Designing a minibinder against a phage major tail protein

The target is the major tail protein from unclassified Caudoviricetes, possibly just one domain of it: MSYNLTRVLNKLPHMIECDLIDGFVSILKFGTNADVDTTTEEDIWSVGGTLTPLVNPETLTISSTEAFDILITGVNGDWDLVSETVSLDGTLDVVTSNEFIGVISAQISPDSPNVNAVNITGTSTVSDTVQFQILANYGQTEMTHFIVPKAHTAFMYSATVTSSRNDNARVRFQQAIDGTTYITKASFETNEAPTQFDFSTIPVSFEERSRIRTRAKATTNNTSVTAVYQILLVKNELLELL

The starting binder is a 78-residue miniprotein: DELEEAYEELLEEAVEKAIERAKEYDPDQISEETELTAVDVSVPSSSGLSLTANVMLQYTDADGKVQEVVIPGVHVTR

A model of the two together, with the target as the first chain:
């Protein structure tokens, strides 16, 4: 390698943001649940309740009473990262061309002059479960779910989890490898843990074909939970060179 | 010295507290009989009277697989 690796690594976040390093993708995951239940765990996403993972690949049926182009990013049945734009006309539901085993994010087209004024919902076409929702006035999903595509590794190097003022939630960060059997990888309470975790010295990594979710259970009524994760997604062939 | 011994006792207490929390927070995966050992401890802050630790615990699950779990923000005092 003709370039000094220390200098590259010191500038790596900036170079990734400028699309200068092939095979590295920096991802900011943001999610919130406005009213986490006190008796059952819920996912940290804007839909409420829990996301039912898609064991079998399915298309998504996208619905809204507004006309927007919706960019959906997720993982298909072969564990490949896929993106698809769906055009809603404001009256008819539209079915995606790709089949998904999970959604990473969805947003209205960046070229749209307006933000959505009503919800946009993505539902699995066969099993009829909500997979994502773009809340009215949000323009994009707020969900902490992530899926590591095949031939990639994800590194979480920063996490911030907070609850509403004077409220506490027990939080579990979970991974399922090659399926839907989740194992807890970190657990804490929002009052006891700092609101920010720095993993730069002990990075948490997730192997290819992993599903990642964050679940919370509140100790008080009317508790909201918000999470922000900084993730570096790296092609496995590049890790072998390091 | 005696300060070093006090620090080591705080670390032992932090690990014990982390183990108790792992069993409390995730009872479906970690039972009271599960043996957990600390495989990494980081200490983002400490004083002569207290410390805060992030503890990585290792255990064997019901399927016989080795698992790791992180318990962040464990506070202990003398």
């Amino acid at each position: 390698m003709s370039y000094n690796l220390t200098r590259v690594l010191n500038k790596l976040p900036h170079m990734i943001e400028c699309d200068l390093i092939d095979g590295f993708v920096s991802i900011l995951k943001f999610g919130t649940n406005a009213d986490v239940d006190t008796t059952t765990e819920e996912d940290i996403w804007s839909v409420g309740g829990t996301l039912t993972p898609l064991v079998n690949p399915e298309t998504l049926t996208i619905s809204s009473t507004e006309a927007f182009d919706i960019l959906i990013t997720g993982v298909n049945g072969d564990w490949d990262l896929v993106s698809e734009t769906v055009s809603l006309d404001g009256t008819l539901d539209v079915v995606t061309s790709n089949e998904f085993i999970g959604v990473i994010s969805a947003q209205i087209s960046p070229d749209s002059p307006n933000v959505n004024a009503v919800n946009i919902t993505g539902t699995s076409t066969v099993s009829d479960t909500v997979q994502f929702q773009i809340l009215a006035n949000y323009g994009q999903t707020e969900m902490t779910h992530f899926i590591v595509p095949k031939a990639h590794t994800a590194f979480m190097y920063s996490a911030t989890v907070t609850s509403s003022r004077n409220d506490n939630a027990r939080v579990r960060f979970q991974q399922a490898i090659d399926g839907t059997t989740y194992i807890t990888k970190a657990s804490f309470e929002t009052n006891e843990a700092p609101t920010q975790f720095d993993f730069s010295t002990i990075p948490v990594s997730f192997e290819e074909r992993s599903r990642i979710r964050t679940r919370a259970k509140a100790t008080t009524n009317n508790t909201s939970v918000t999470a922000v994760y900084q993730i570096l997604l790296v092609k496995n062939e590049l890790l072998e060179l390091l | 010295d005696e300060l070093e011994e006090a620090y080591e006792e705080l670390l032992e207490e932090a690990v014990e507290k982390a183990i108790e929390r792992a069993k409390e927070y995730d009872p479906d995966q970690i039972s009271e009989e599960t043996e957990l050992t600390a495989v990494d401890v980081s200490v983002p802050s400490s004083s002569g009277l207290s410390l805060t630790a992030n503890v990585m615990l290792q255990y064997t699950d019901a399927d016989g697989k080795v698992q790791e779990v992180v318990i962040p923000g464990v506070h202990v005092t003398r």

Nothing here is measured in the lab: every structure and every effect on binding is a model's prediction.

Trial 1 makes the mutation Y59D in the starting binder, our first parent sequence. Y59, in the second strand, only grazes the target's I183. How would the variant's affinity compare?

Result: Predicted affinity is lower, and the model finds no convincing binding pose. So faint a contact hardly explains this; the tyrosine may instead support the binder's fold.

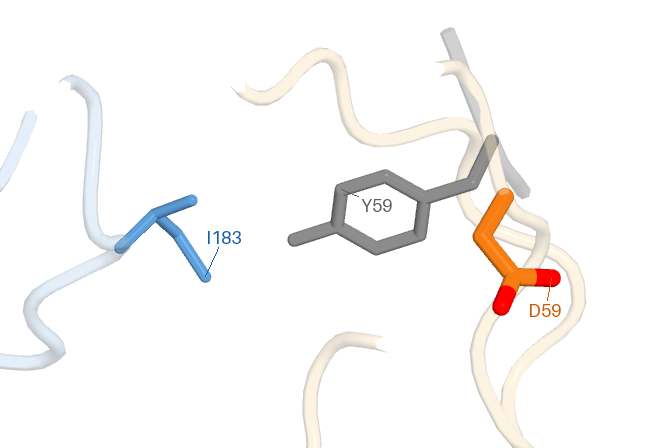
Y59D overlaid on the parent's pose near target I183, with the old side chain gray, the new one orange and target residues blue. Dashes in these pictures mark polar contacts in a single prediction; the text counts only contacts that most of the models share.

Trial 2 tries G73P in the third strand, where the glycine brushes the target's E192, A193 and P194. What is the effect on affinity?

Result: Predicted affinity decreases, again with no reliable pose. Proline restricts the backbone and may forbid a shape that glycine allows.

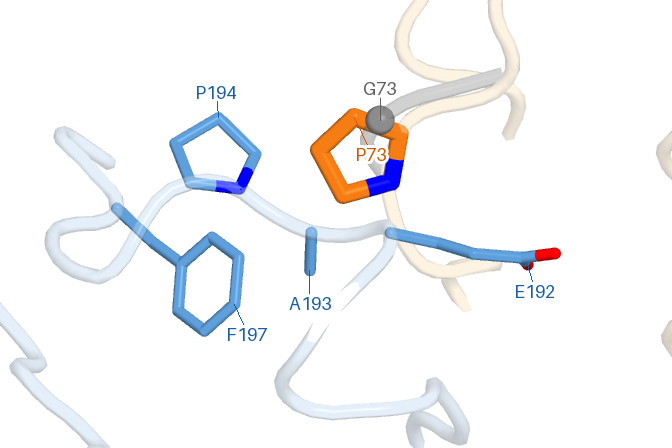
G73P overlaid on the parent's pose near target E192, A193, P194 and F197.

Trial 3 is Y25V, in the helix. Y25 lies against the target's R170, S187, F188 and E189 and hydrogen bonds to E192. Does the mutation compromise recognition?

Result: Yes, recognition is predicted to suffer, and the binder's placement becomes uncertain. Valine is probably too short to cover this patch, and it has no hydroxyl.

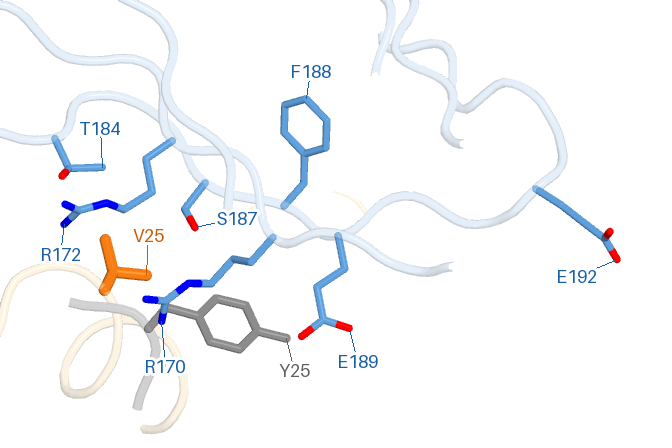
Y25V with target R170, S187, F188, E189 and E192.

Trial 4 is V69I, in the third strand, where the valine rests on the target's T184, K185 and A186. True or false: the variant would outperform the parent sequence?

Result: True, it is predicted to bind better, and V69I is carried forward. Isoleucine keeps steady contact only with T184, so the contacts do not explain the gain.

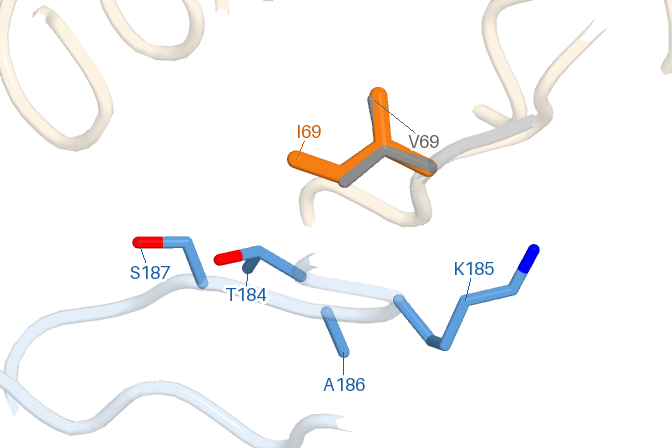
V69I with target T184, K185, A186 and S187.

Trial 5 combines D26N, L51A and V70L. The binder's loop residue D26 forms a salt bridge with the target's R172 and hydrogen bonds to T184 and S187, while L51 has no lasting target contact. V70 pairs its backbone with the target's K185 and S187 and touches A186. Could these mutations weaken the interaction?

Result: Unlikely; they are predicted to strengthen it, and all three join the parent sequence. N26 trades the salt bridge for a hydrogen bond and keeps its other partners, A51 stays uninvolved, and L70 extends to the target's hydrophobic F199 and I202. No single mutation can be given the credit.

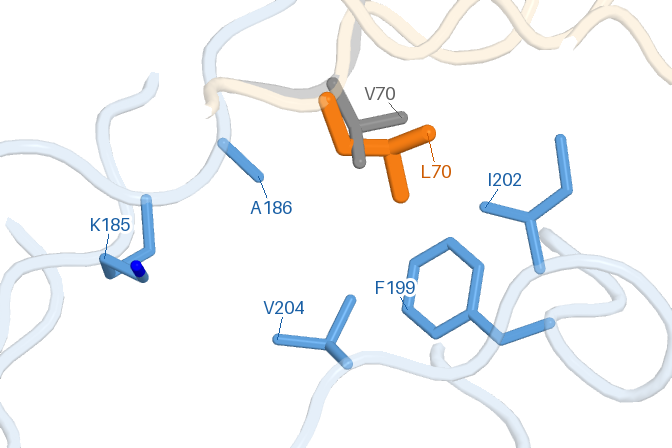
V70L with target K185, A186, F199, I202 and V204.

Trial 6 is N26T, replacing the asparagine that hydrogen bonds to the target's R172, T184 and S187. How would affinity compare with the parent sequence?

Result: It is predicted to be lower. Threonine still touches T184 but makes none of those hydrogen bonds, probably because its short, branched side chain cannot span the same partners.

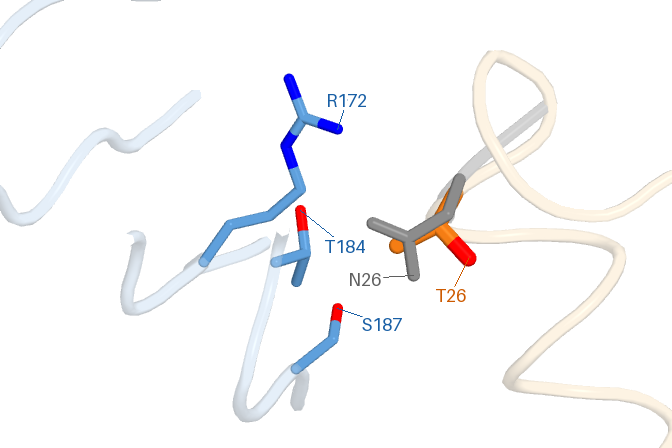
N26T with target R172, T184 and S187.

Trial 7 is T52N, in the second strand, where the threonine just skims the target's P194. What happens to affinity?

Result: The model predicts no discernible effect, and T52 stays. Asparagine makes no consistent contact, and the binder's R21 loses a salt bridge to the target's E192. Neither interaction seems to contribute much.

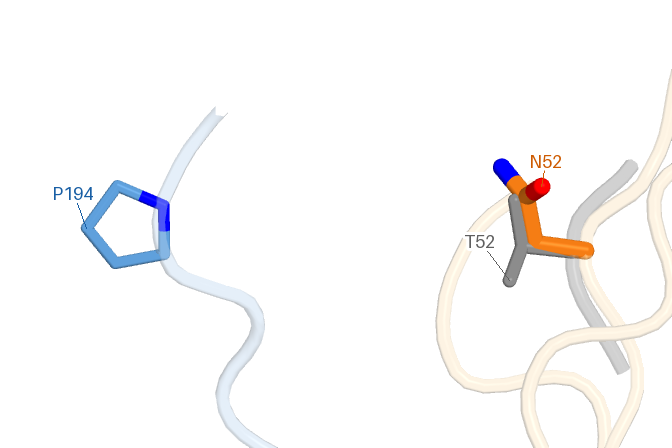
T52N with target P194.

Trial 8 is P72R. This third-strand proline nestles against the target's F188, F197 and F199. Does the mutation compromise recognition?

Result: Yes, predicted recognition is compromised. Arginine gains a backbone hydrogen bond to S187 but, of the phenylalanines, keeps only F197. The binder's Y25 also slips off S187 and F188, and its L70 off I202. This aromatic cluster likely suits a compact nonpolar ring better than a long, charged chain.

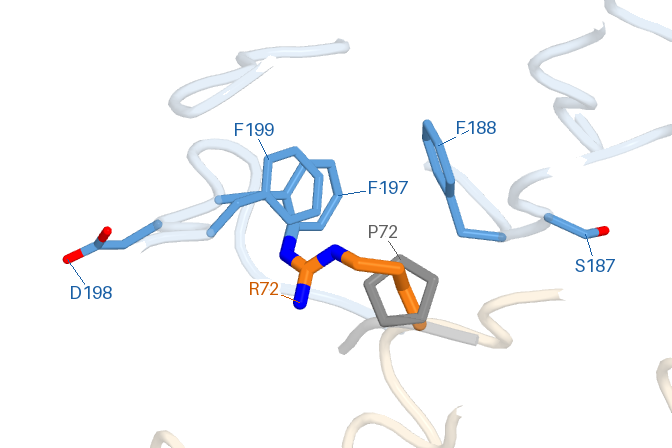
P72R with target S187, F188, F197, D198 and F199.

Trial 9 is N26Q, which lengthens the side chain bonded to the target's R172, T184 and S187 by one carbon. True or false: the variant would outperform the parent sequence?

Result: False, it is predicted to underperform by a wide margin. Glutamine keeps R172 and T184 but misses S187, and the binder's L70 loses I202. Since threonine gives up more bonds at less cost, lost bonds cannot be the whole story; the extra length may push the partners out of alignment.

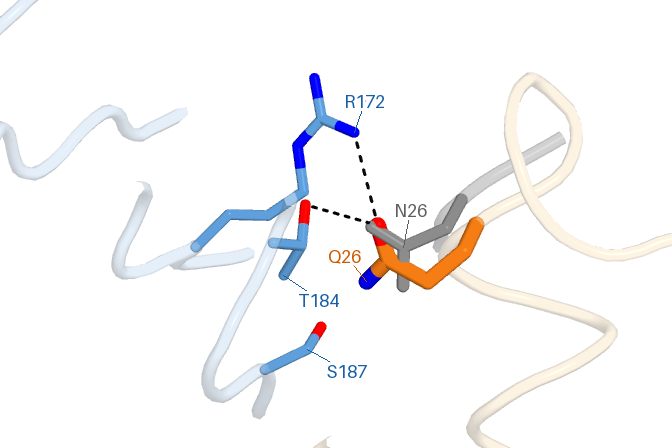
N26Q with target R172, T184 and S187.

Trial 10 is Q29H, in the same loop. Q29 hydrogen bonds to the target's backbone at Y182 and T184 and leans on I183. Could the mutation weaken the interaction?

Result: Unlikely; predicted binding stays similar, and the parent sequence is kept. Histidine sits against I183 and T184 and preserves the T184 backbone bond, which seems sufficient even though the Y182 bond and the binder's L70 contact with I202 disappear.

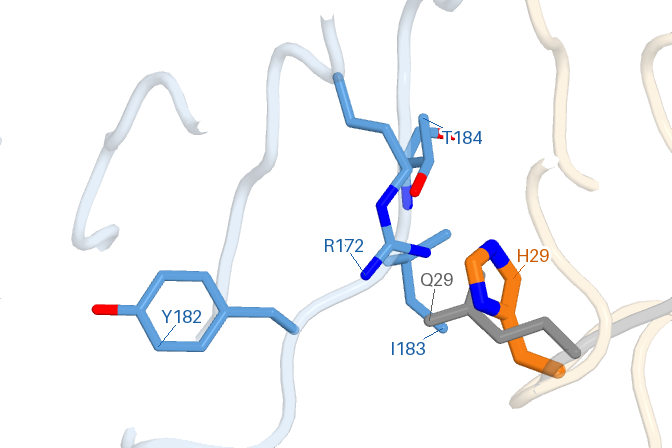
Q29H with target R172, Y182, I183 and T184.

Trial 11 combines E24P, N26H and P72S. The binder's E24 forms a salt bridge with the target's R170, N26 bonds to R172, T184 and S187, and P72 meets the phenylalanine cluster. How would affinity compare?

Result: It is predicted to be far lower, with no trustworthy pose. Proline may distort the helix, histidine may crowd asparagine's site, and serine offers little to aromatic rings, but their effects cannot be separated.

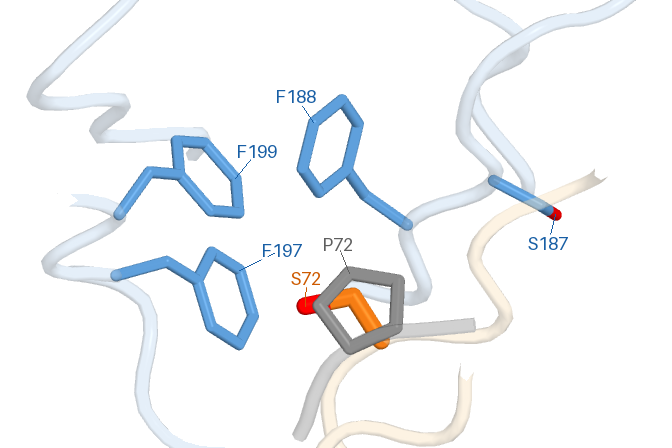
P72S with target S187, F188, F197 and F199.

Trial 12 is Q29E, swapping amide for acid in the residue that contacts the target's Y182, I183 and T184. What is the effect on affinity?

Result: Predicted affinity increases, and E29 enters the parent sequence. Glutamate forms a salt bridge with the target's R172, hydrogen bonds to both backbone and side chain of T184, and still touches I183. The binder's E68 also gains a backbone hydrogen bond to K185. Because histidine only ties here, the negative charge is the likely advantage.

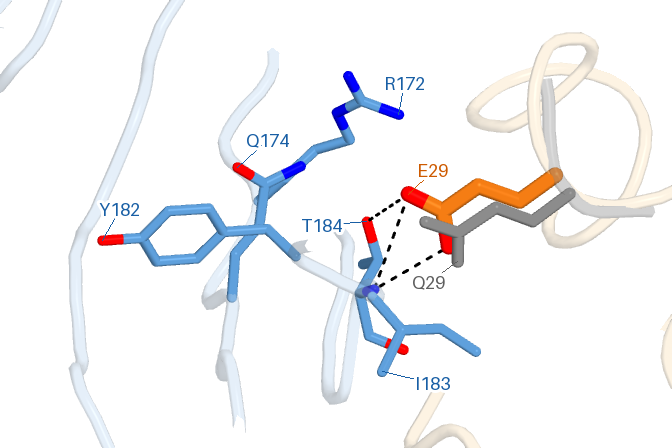
Q29E with target R172, Q174, Y182, I183 and T184.

Trial 13 is D28H, next door in the loop, where the aspartate also forms a salt bridge with the target's R172. Does it compromise recognition?

Result: Yes, predicted binding weakens. Histidine finds no stable partner, and the binder's N26 loses its bond to R172. The aspartate may help hold that arginine in place for its neighbors.

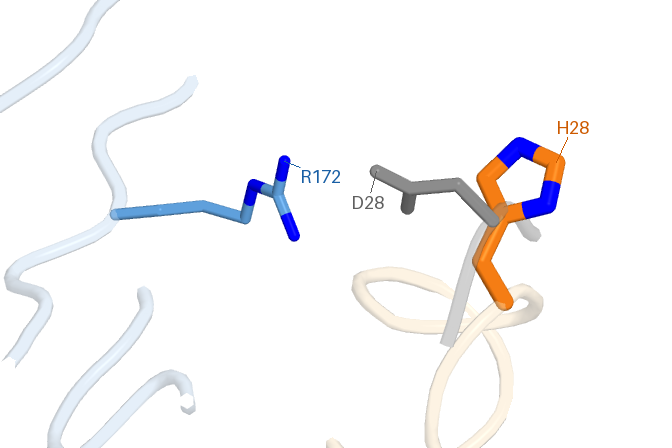
D28H with target R172.

Trial 14 is L70T. In this parent sequence, L70 pairs its backbone with the target's K185 and S187 and contacts A186 and F199. True or false: the variant would outperform it?

Result: False, the two are predicted to tie, and L70 stays. Threonine drops the side-chain contacts but keeps the backbone bonds, suggesting that strand pairing is this position's main job.

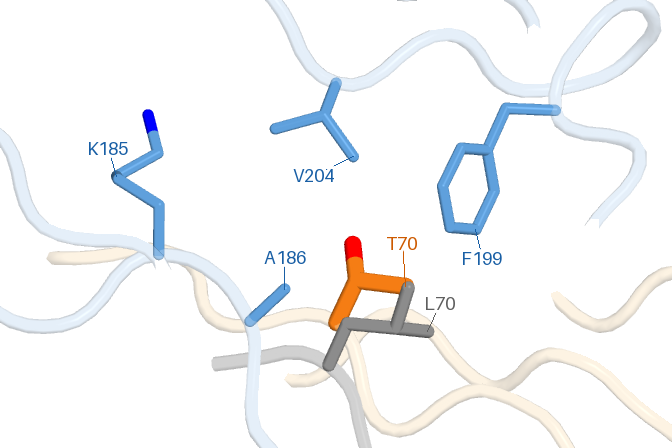
L70T with target K185, A186, F199 and V204.

Trial 15 is E24W, replacing the helix glutamate that forms a salt bridge with the target's R170. Could it weaken the interaction?

Result: Unlikely; it is predicted to strengthen it, and W24 is kept. The tryptophan has no persistent target contact. Elsewhere, the binder's S42 gains a hydrogen bond to T201 and contact with I202, and its N54 bonds to the D198 backbone. The benefit may be indirect, though the contacts do not show how it arises.

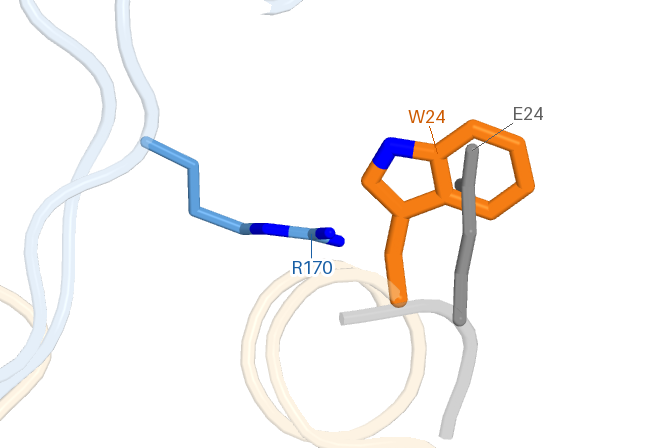
E24W with target R170.

Trial 16 combines R21H, D28F and L70I. The binder's R21 now has no lasting contact, and D28 pairs with the target's R172. L70, besides its backbone bonds, touches A186, F199, I202 and V204. How would affinity compare?

Result: It is predicted to be far lower. H21 engages the target's S187 and F188, which the binder's Y25 loses while gaining a bond to E189. F28 makes no steady contact, N26 lets go of R172, and I70 keeps the backbone bonds but loses F199 and V204. Removing the aspartate plausibly contributes, as with D28H, but the blame cannot be apportioned.

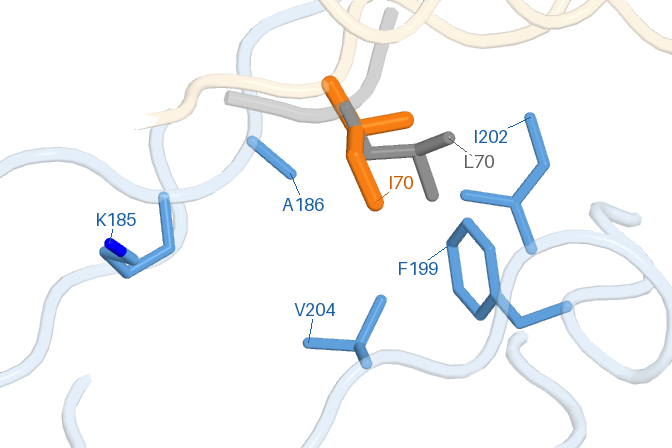
L70I with target K185, A186, F199, I202 and V204.

The best design is therefore the one from trial 15, carrying E24W, D26N, Q29E, L51A, V69I and V70L. It has a confidently modelled interface and is predicted to bind far better than the start: DELEEAYEELLEEAVEKAIERAKWYNPDEISEETELTAVDVSVPSSSGLSATANVMLQYTDADGKVQEILIPGVHVTR

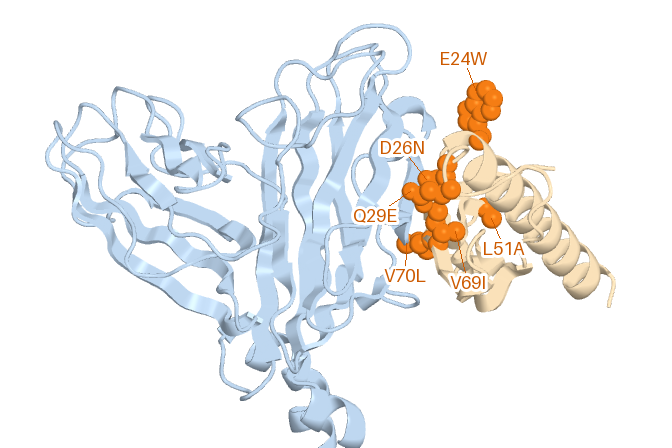
The final complex, with the target pale blue, the binder pale orange and the mutated side chains as orange spheres.

What does this target want? The predictions favor a polar binder loop around the target's R172 and T184, with acids at 28 and 29 and asparagine at 26. They also favor backbone pairing between binder position 70 and the target's K185 and S187. Leucine there reaches a hydrophobic patch, though threonine does about as well, and isoleucine beats valine at 69.

On the binder, the predictions favor keeping the aromatic Y25 across the target's R170 and S187 to E189, and the compact P72 against F188 and F197. Binder residues D40, S42 and N54 complete the interface around the target's I202, while tryptophan at 24 does better than a salt bridge to R170. The changes to avoid are valine at 25, threonine or glutamine at 26, loss of the acid at 28, and arginine at 72. The same goes for aspartate at 59 and proline at 73, even though the original residues there hardly meet the target.